The surface this binder covered was mostly helical: a patch of leucine, alanine and isoleucine side chains, with arginines, glutamates and a short loop alongside. It belonged to our target, a Methylobacterium protein of unassigned function, and the binder was a nanobody.

Here is the target: MNEMIAQPSPSSDPARLALTESALAAADGLWRAEMLRNYGPDGVLSYAYAPEGQGGLGTLLRRTYEARRIAIALWRQERRRG

And here is the starting nanobody: EVQLVESGGGVVQPGGSLRLSCAASGFTFSNSIMYWYRQAAGIERELIAAIFSSGITGYVDSVKGRFTISRDNSENTMYLQMNSLRAEDTGLYYCARVELGGDYSEESDSNKSWGQGTLVTVSS

Structure prediction before any mutation:
Amino acid sequence: MNEMIAQPSPSSDPARLALTESALAAADGLWRAEMLRNYGPDGVLSYAYAPEGQGGLGTLLRRTYEARRIAIALWRQERRRG
Amino acid sequence: EVQLVESGGGVVQPGGSLRLSCAASGFTFSNSIMYWYRQAAGIERELIAAIFSSGITGYVDSVKGRFTISRDNSENTMYLQMNSLRAEDTGLYYCARVELGGDYSEESDSNKSWGQGTLVTVSS
């Protein structure tokens, strides 16, 4: 592996940050599509912060919700690495 | 037809290691978010790890540092390397997917493309 910088590397590596931003945008879009499919055009407005926005166990909505939460966490982590 | 086939499970002592595989077909693997879930007896299926099409990975706290998810897009295969196994890791392990950029109706249909699972038993 790269030993090029032992110090706090330039830690908001723009390429890595861009990858996390792309992952978040994709996961958010999928979750919004599932919210629309499950609850109609007002689904996000009505349920984004409610249990309904998490979806039932084993459902596609739940998978999109879970990916979105992970993507948010990774994006926040990458932004902090400065 | 979407298929997900898990393999690599077995019986292992605490502290041991296993490597699971998920062979995928019938969808665009490289354009999908892939997941590992596990289900212990009497408990709901729980997410443990995800890998995005970009290669970025995420883990739940209970497996972070012990498990590594990876993918080989040329072989349409995802892996889970499990180290430092504990009794609470015992369960049936499943892979799952969400396909990016497709018709969301097709994504909905693929919600039923859970694999059969592979059993991991960590005996104390």
């Amino acid at each position: 592996m790269n030993e090029m910088i032992a110090q706090p590397s330039p830690s908001s590596d723009p390429a890595r940050l861009a990858l996390t931003e792309s992952a978040l945008a994709a996961a958010d879009g999928l979750w919004r599509a599932e919210m629309l499919r499950n609850y109609g055009p007002d689904g996000v407005l009505s349920y984004a912060y409610a249990p309904e926005g998490q979806g039932g166990l084993g459902t596609l909505l739940r998978r999109t919700y879970e990916a979105r939460r992970i993507a948010i966490a990774l994006w926040r982590q990458e932004r902090r690495r400065g | 037809e979407v298929q997900l086939v898990e393999s690599g499970g077995g019986v292992v002592q605490p502290g041991g290691s296993l490597r699971l595989s998920c062979a995928a077909s019938g969808f665009t693997f490289s354009n999908s978010i892939m997941y590992w879930y596990r289900q212990a007896a009497g408990i709901e299926r729980e997410l443990i790890a995800a890998i995005f099409s970009s290669g970025i990975t995420g883990y739940v706290d209970s497996v972070k540092g012990r498990f590594t998810i990876s993918r080989d897009n040329s072989e349409n295969t995802m892996y889970l390397q499990m180290n430092s196994l504990r009794a609470e890791d015992t369960g049936l392990y499943y892979c799952a997917r969400v396909e990016l950029g497709g018709d969301y109706s097709e994504e909905s249909d693929s919600n039923k493309s859970w694999g059969q699972g592979t059993l991991v038993t960590v005996s104390s």

All the structures and binding effects we will discuss were computed, and none was measured at the bench.

At the start, the binder's CDR2 loop lay against target residues L19, A23, I70 and L74, CDR1 met target A67, and CDR3 covered target L30, L60 and R63. The framework took part too, with binder Y37 hydrogen-bonding to target E66. Numbering runs sequentially along each chain, not by an antibody scheme. Every trial edited the best binder so far, which we will call the parent.

## Trial 1: Along CDR3

We begin with Y104F, S108T and N111S, which together left computed binding about level. Without its hydroxyl, the ring at 104 still met target L30 and also reached L60. Threonine 108 rested against target R37, which serine had only grazed, while position 111 made no lasting contact either way. Elsewhere, binder I56 picked up target T20. The added contacts brought no clear predicted benefit, and the parent stayed.

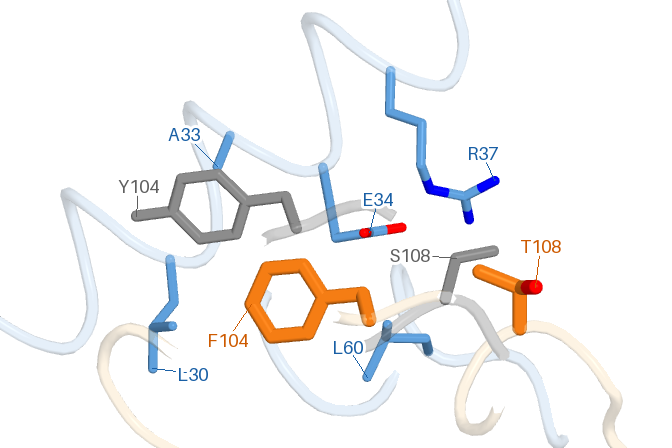
Y104F and S108T near target L30, R37 and L60, with old side chains in gray, new ones in orange and target residues in blue. Each close-up shows one of several predicted models, with close polar atoms joined by dashes; the text counts only contacts that most of the models share.

## Trial 2: A charge at position 50

With A50D, in CDR2, computed binding went down. The alanine had lightly brushed target I70, and the aspartate variant could not be placed reliably on the target. A plausible reading is that a carboxylate paid to shed its water beside a hydrocarbon side chain that offered nothing in return.

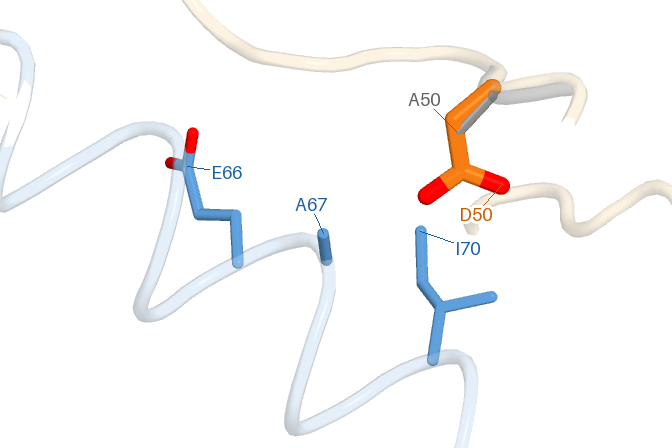
A50D beside target E66, A67 and I70.

## Trial 3: The hydroxyl at position 35

Y35F, in CDR1, outperformed the parent in silico and was carried forward. Tyrosine had leaned on target R63 and A67 and hydrogen-bonded to the R63 backbone. Phenylalanine kept the packing and gave up the bond. Meanwhile, binder I56 gained target T20, and binder Y37 lost its packing against target R63. Why might losing a hydrogen bond help? A buried hydroxyl gives up its bonds to water, and this one may not have recovered that cost.

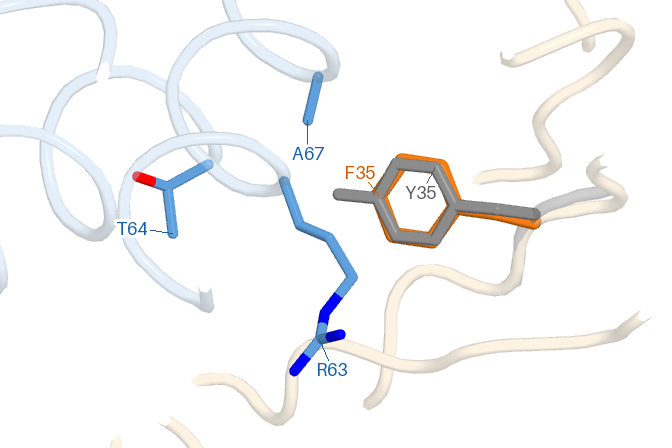
Y35F with target R63, T64 and A67.

## Trial 4: Tyrosine at the base of CDR3

A96Y was expected to be a far weaker binder than the parent. Alanine had made only glancing contact with target R63, and with tyrosine there was no trustworthy model of the complex. Light contact need not mean spare room, and the ring probably did not fit.

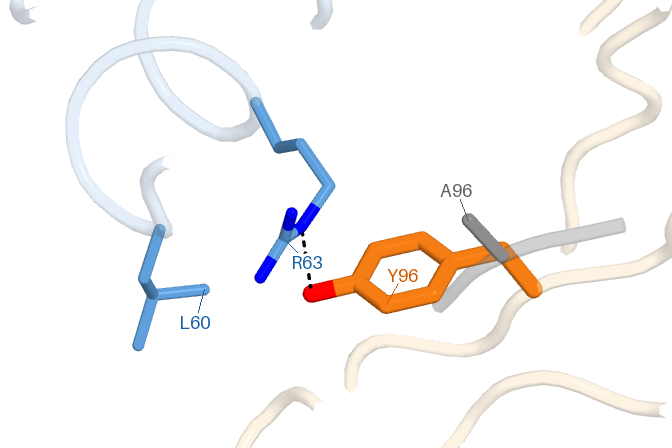
A96Y near target L60 and R63.

## Trial 5: The binder's glycine 58

G58T, in CDR2, sent computed binding sharply down. Glycine had sat just within reach of target I70 and L74, and the variant found no convincing placement. Threonine's branched side chain may have crowded that helix, or the binder's backbone may have needed glycine's freedom.

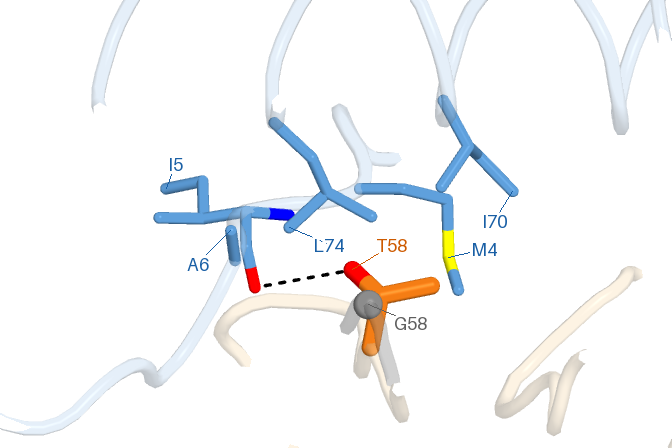
Binder edit G58T with target I70 and L74, along with M4, I5 and A6.

## Trial 6: A shorter side chain at 100

L100A, in CDR3, was superior by the score and became the new parent. Leucine had pressed against target A26 and L30, whereas alanine only skimmed L30. The contacts alone do not explain the gain. Perhaps a smaller residue let the loop settle more comfortably.

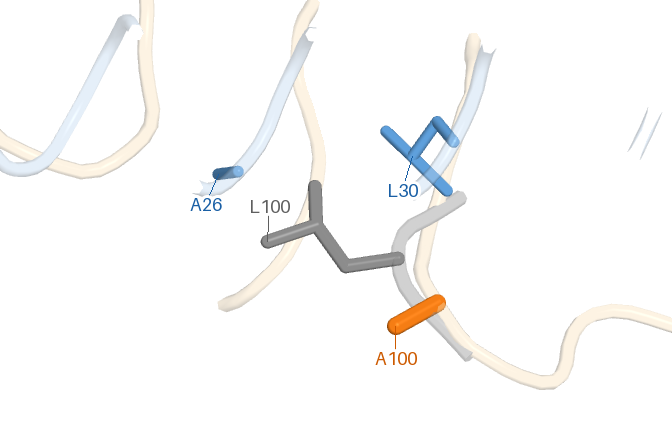
L100A beside target A26 and L30.

## Trial 7: The ring in CDR2

F52I underperformed badly in silico. Phenylalanine had spanned target A23, I70 and A71, and with isoleucine no dependable complex emerged. Alanines leave shallow spaces on a helical surface, which a broad, flat ring can cover. A shorter, branched chain was probably the wrong shape for that job, hydrophobic though it was.

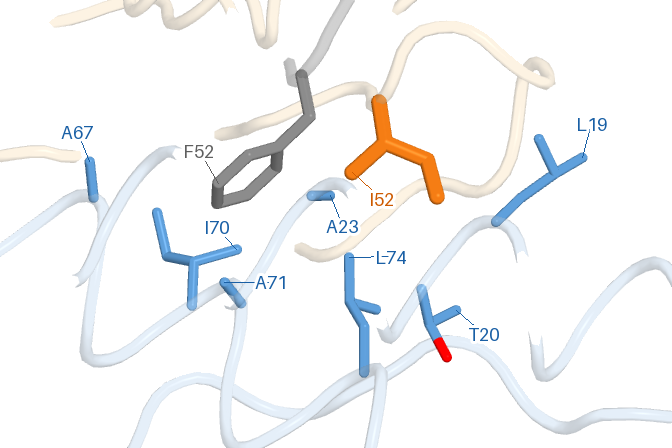
F52I among target A23, A67, I70, A71 and L74.

## Trial 8: An edit in each loop

F35Y, I56L and N111D together were far inferior by the score. Tyrosine 35 restored the hydrogen bond to the backbone of target R63 and kept the ring's packing. In CDR2, isoleucine 56 had touched target R16, L19 and L74, while leucine met T20 instead. Position 111 had no stable partner before or after. This trial alone could not tell us which edit did the damage.

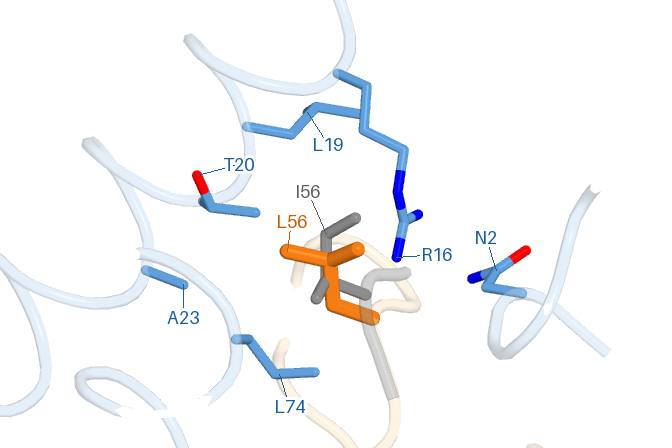
I56L with target R16, L19, T20 and L74.

## Trial 9: Position 35 on its own

F35Y alone also drove computed binding far down. Phenylalanine had rested on target R63 and A67, and this time the tyrosine variant had no reliable placement. Restoring the hydroxyl was therefore enough for a large predicted loss in this parent, consistent with a site that preferred a nonpolar group. The separate effects of I56L and N111D remained unknown.

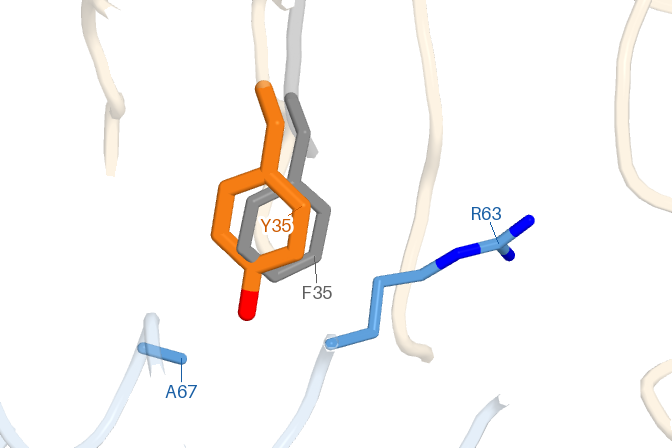
F35Y beside target R63 and A67.

## Trial 10: Methionine in CDR1

I33M gave what was expected to be a much weaker binder. Isoleucine had contacted target L30, and methionine kept that contact while extending to A26 and A27. The wider reach does not account for the loss. Methionine is flexible, though, and holding it still may have cost more than the extra contact repaid.

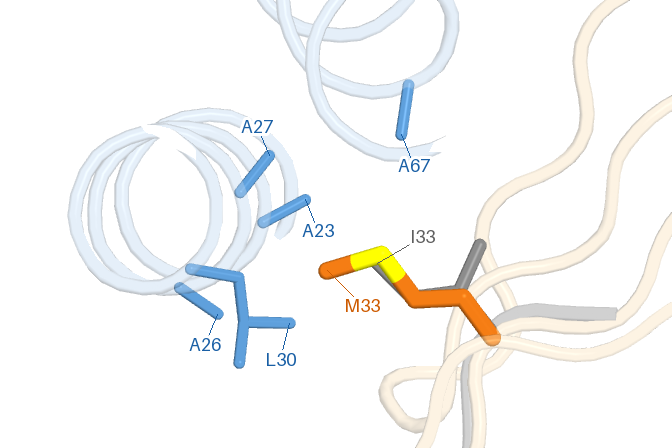
I33M near target A26, A27 and L30.

## Trial 11: A ring at position 50

Computed binding fell steeply with A50F. In place of alanine's faint contact with target I70, we had a variant that could not be positioned with any certainty. Since both a charged and a hydrophobic replacement had now lost, limited space was a simpler explanation than charge alone.

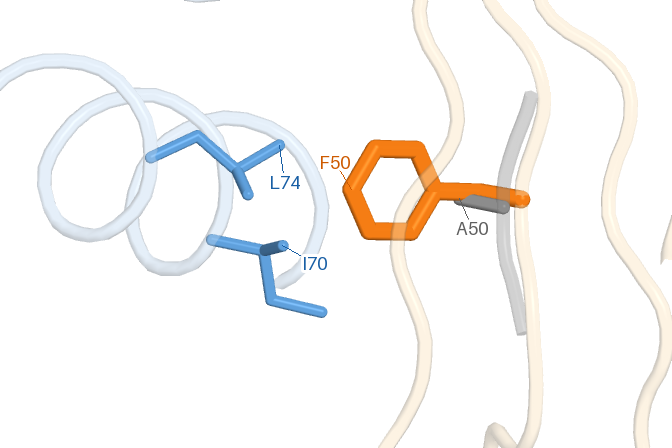
A50F with target I70 and L74.

## Trial 12: Tryptophan at position 96

A96W underperformed the parent in silico by a wide margin. Alanine had been tucked against target R63, and tryptophan yielded no credible bound arrangement. As with tyrosine, the likely trouble was too much bulk at the base of CDR3.

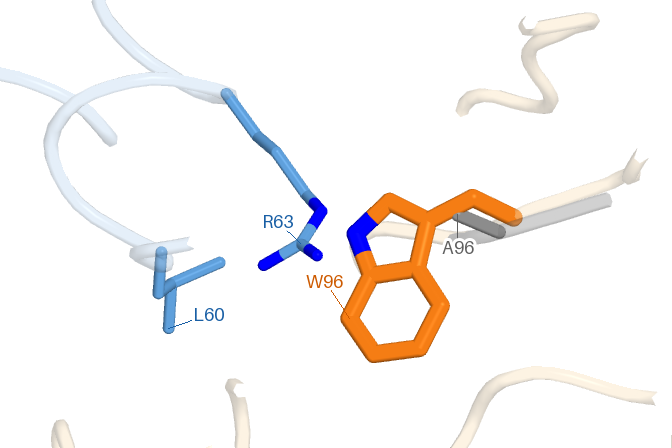
A96W beside target L60 and R63.

## Trial 13: The turn of CDR2

With S54G, computed binding went up, and the edit joined Y35F and L100A in the parent. Serine and glycine both only grazed target L19, so the contacts offer no explanation. Glycine allows backbone angles that other residues find costly, and it may have eased the turn between binder F52 and I56.

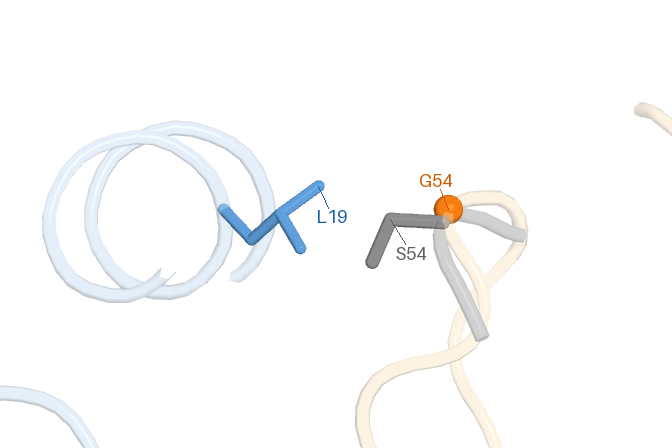
S54G near target L19.

## Trial 14: Alanine in CDR1

By the score, I33A was greatly inferior. In this parent, isoleucine had only lightly touched target L30 and A67, yet trimming it left no well-defined complex. With both methionine and alanine faring poorly, isoleucine's particular shape seemed to matter, possibly as a support for the binder's neighboring loops.

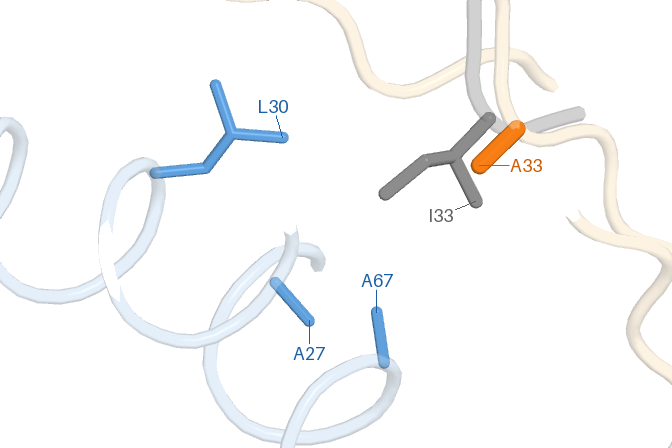
I33A with target A27, L30 and A67.

## Trial 15: Across CDR1 and CDR3

The combination of I33Y, Y104M and K112T was expected to bind far more weakly. In the parent, I33 had brushed target L30 and A67, Y104 had lain against target L60, and K112 had no persistent contact. The variant's placement was too uncertain to read new contacts from. The earlier trials made position 33 a suspect, but the other edits could have contributed.

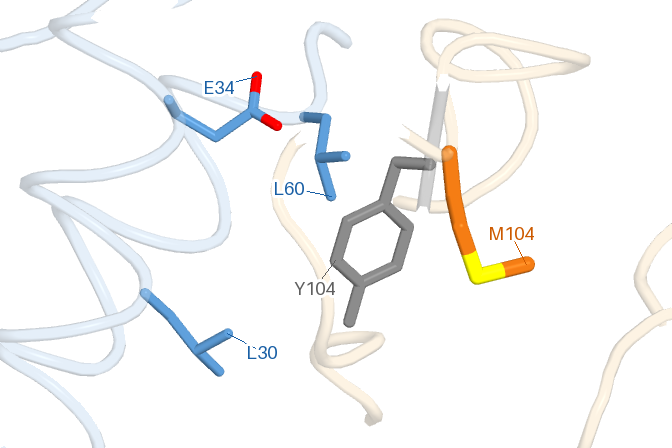
Y104M near target L30, E34 and L60.

## Trial 16: Across CDR2 and CDR3

G54S, V98L and N111D roughly tied with the parent in silico and were not kept. Leucine 98 met target L30, R63 and T64, just as valine had. Position 54 still skimmed target L19, and position 111 lost a faint contact with target R63. Because G54S undid an earlier gain, another edit may have compensated, although none was isolated here.

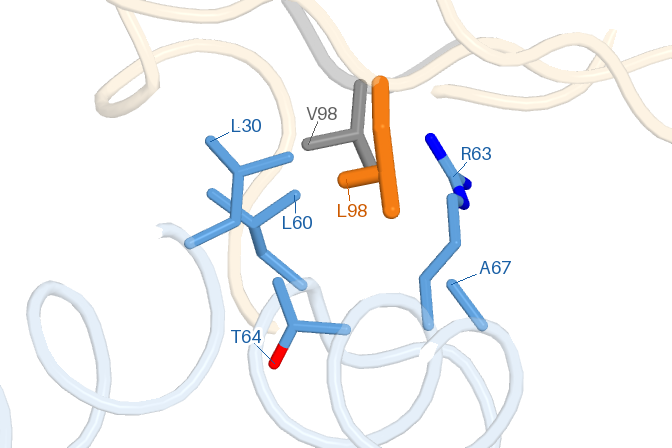
V98L among target L30, L60, R63 and T64.

## Trial 17: Positions 35, 97 and 98

F35L, R97Q and V98L together outperformed the parent in silico, and all were kept. Leucine 35 stayed against target R63 but gave up the ring's contact with A67. Glutamine 97 preserved the hydrogen bond to target R63, which came from the binder's backbone, and leucine 98 retained valine's contacts with target L30, R63 and T64. Removing a positive charge near a target arginine may have helped, as may redistributing bulk between 35 and 98. The credit belongs to the set.

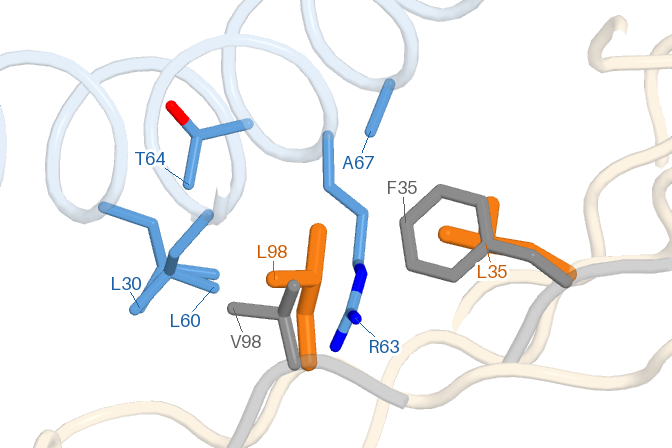
V98L and F35L with target L30, R63, T64 and A67.

## What the predictions favored

That variant was the best overall. It differed from the start by Y35L, S54G, R97Q, V98L and L100A, had a confidently modelled interface, and was expected to be a far stronger binder.

Here is its sequence: EVQLVESGGGVVQPGGSLRLSCAASGFTFSNSIMLWYRQAAGIERELIAAIFSGGITGYVDSVKGRFTISRDNSENTMYLQMNSLRAEDTGLYYCAQLEAGGDYSEESDSNKSWGQGTLVTVSS

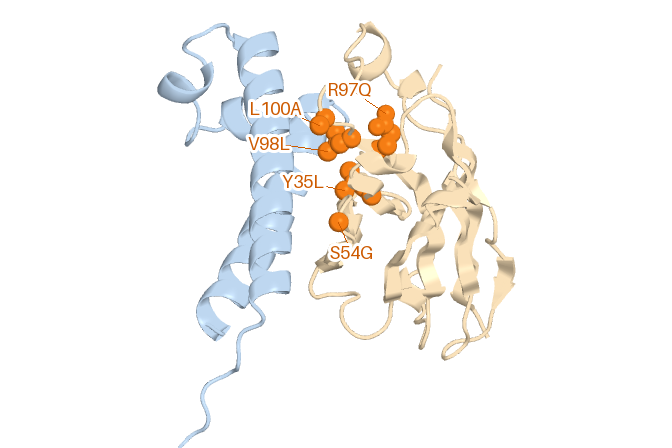
The whole final complex, with the target in pale blue, the binder in pale orange and the side chains that differ from the start as orange spheres.

So what did this target want from a binder? The predictions favored a closely fitted, largely nonpolar face. In CDR2, that meant an aromatic F52 over target A23, I70, A71 and L74, with I56 against target R16, L19 and T20, and glycine at 54. In CDR1, it meant isoleucine at 33 and a hydrophobic residue without a hydroxyl at 35: phenylalanine, or leucine in the company of Q97 and L98. In CDR3, an aliphatic side chain at 98 covered target L30, R63 and T64, and alanine was preferred to leucine at 100. Hydrogen bonds from binder Y37 to target E66, and from the backbone of binder residue 97 to target R63, were present in both the starting and final models.

The predictions argued against aromatic bulk at binder positions 50 and 96, aspartate at 50, threonine in place of glycine 58, and exchanging the ring at 52 for isoleucine. On this surface they favored leaving those small residues small, and an extra contact or hydrogen bond was no guarantee of better computed binding.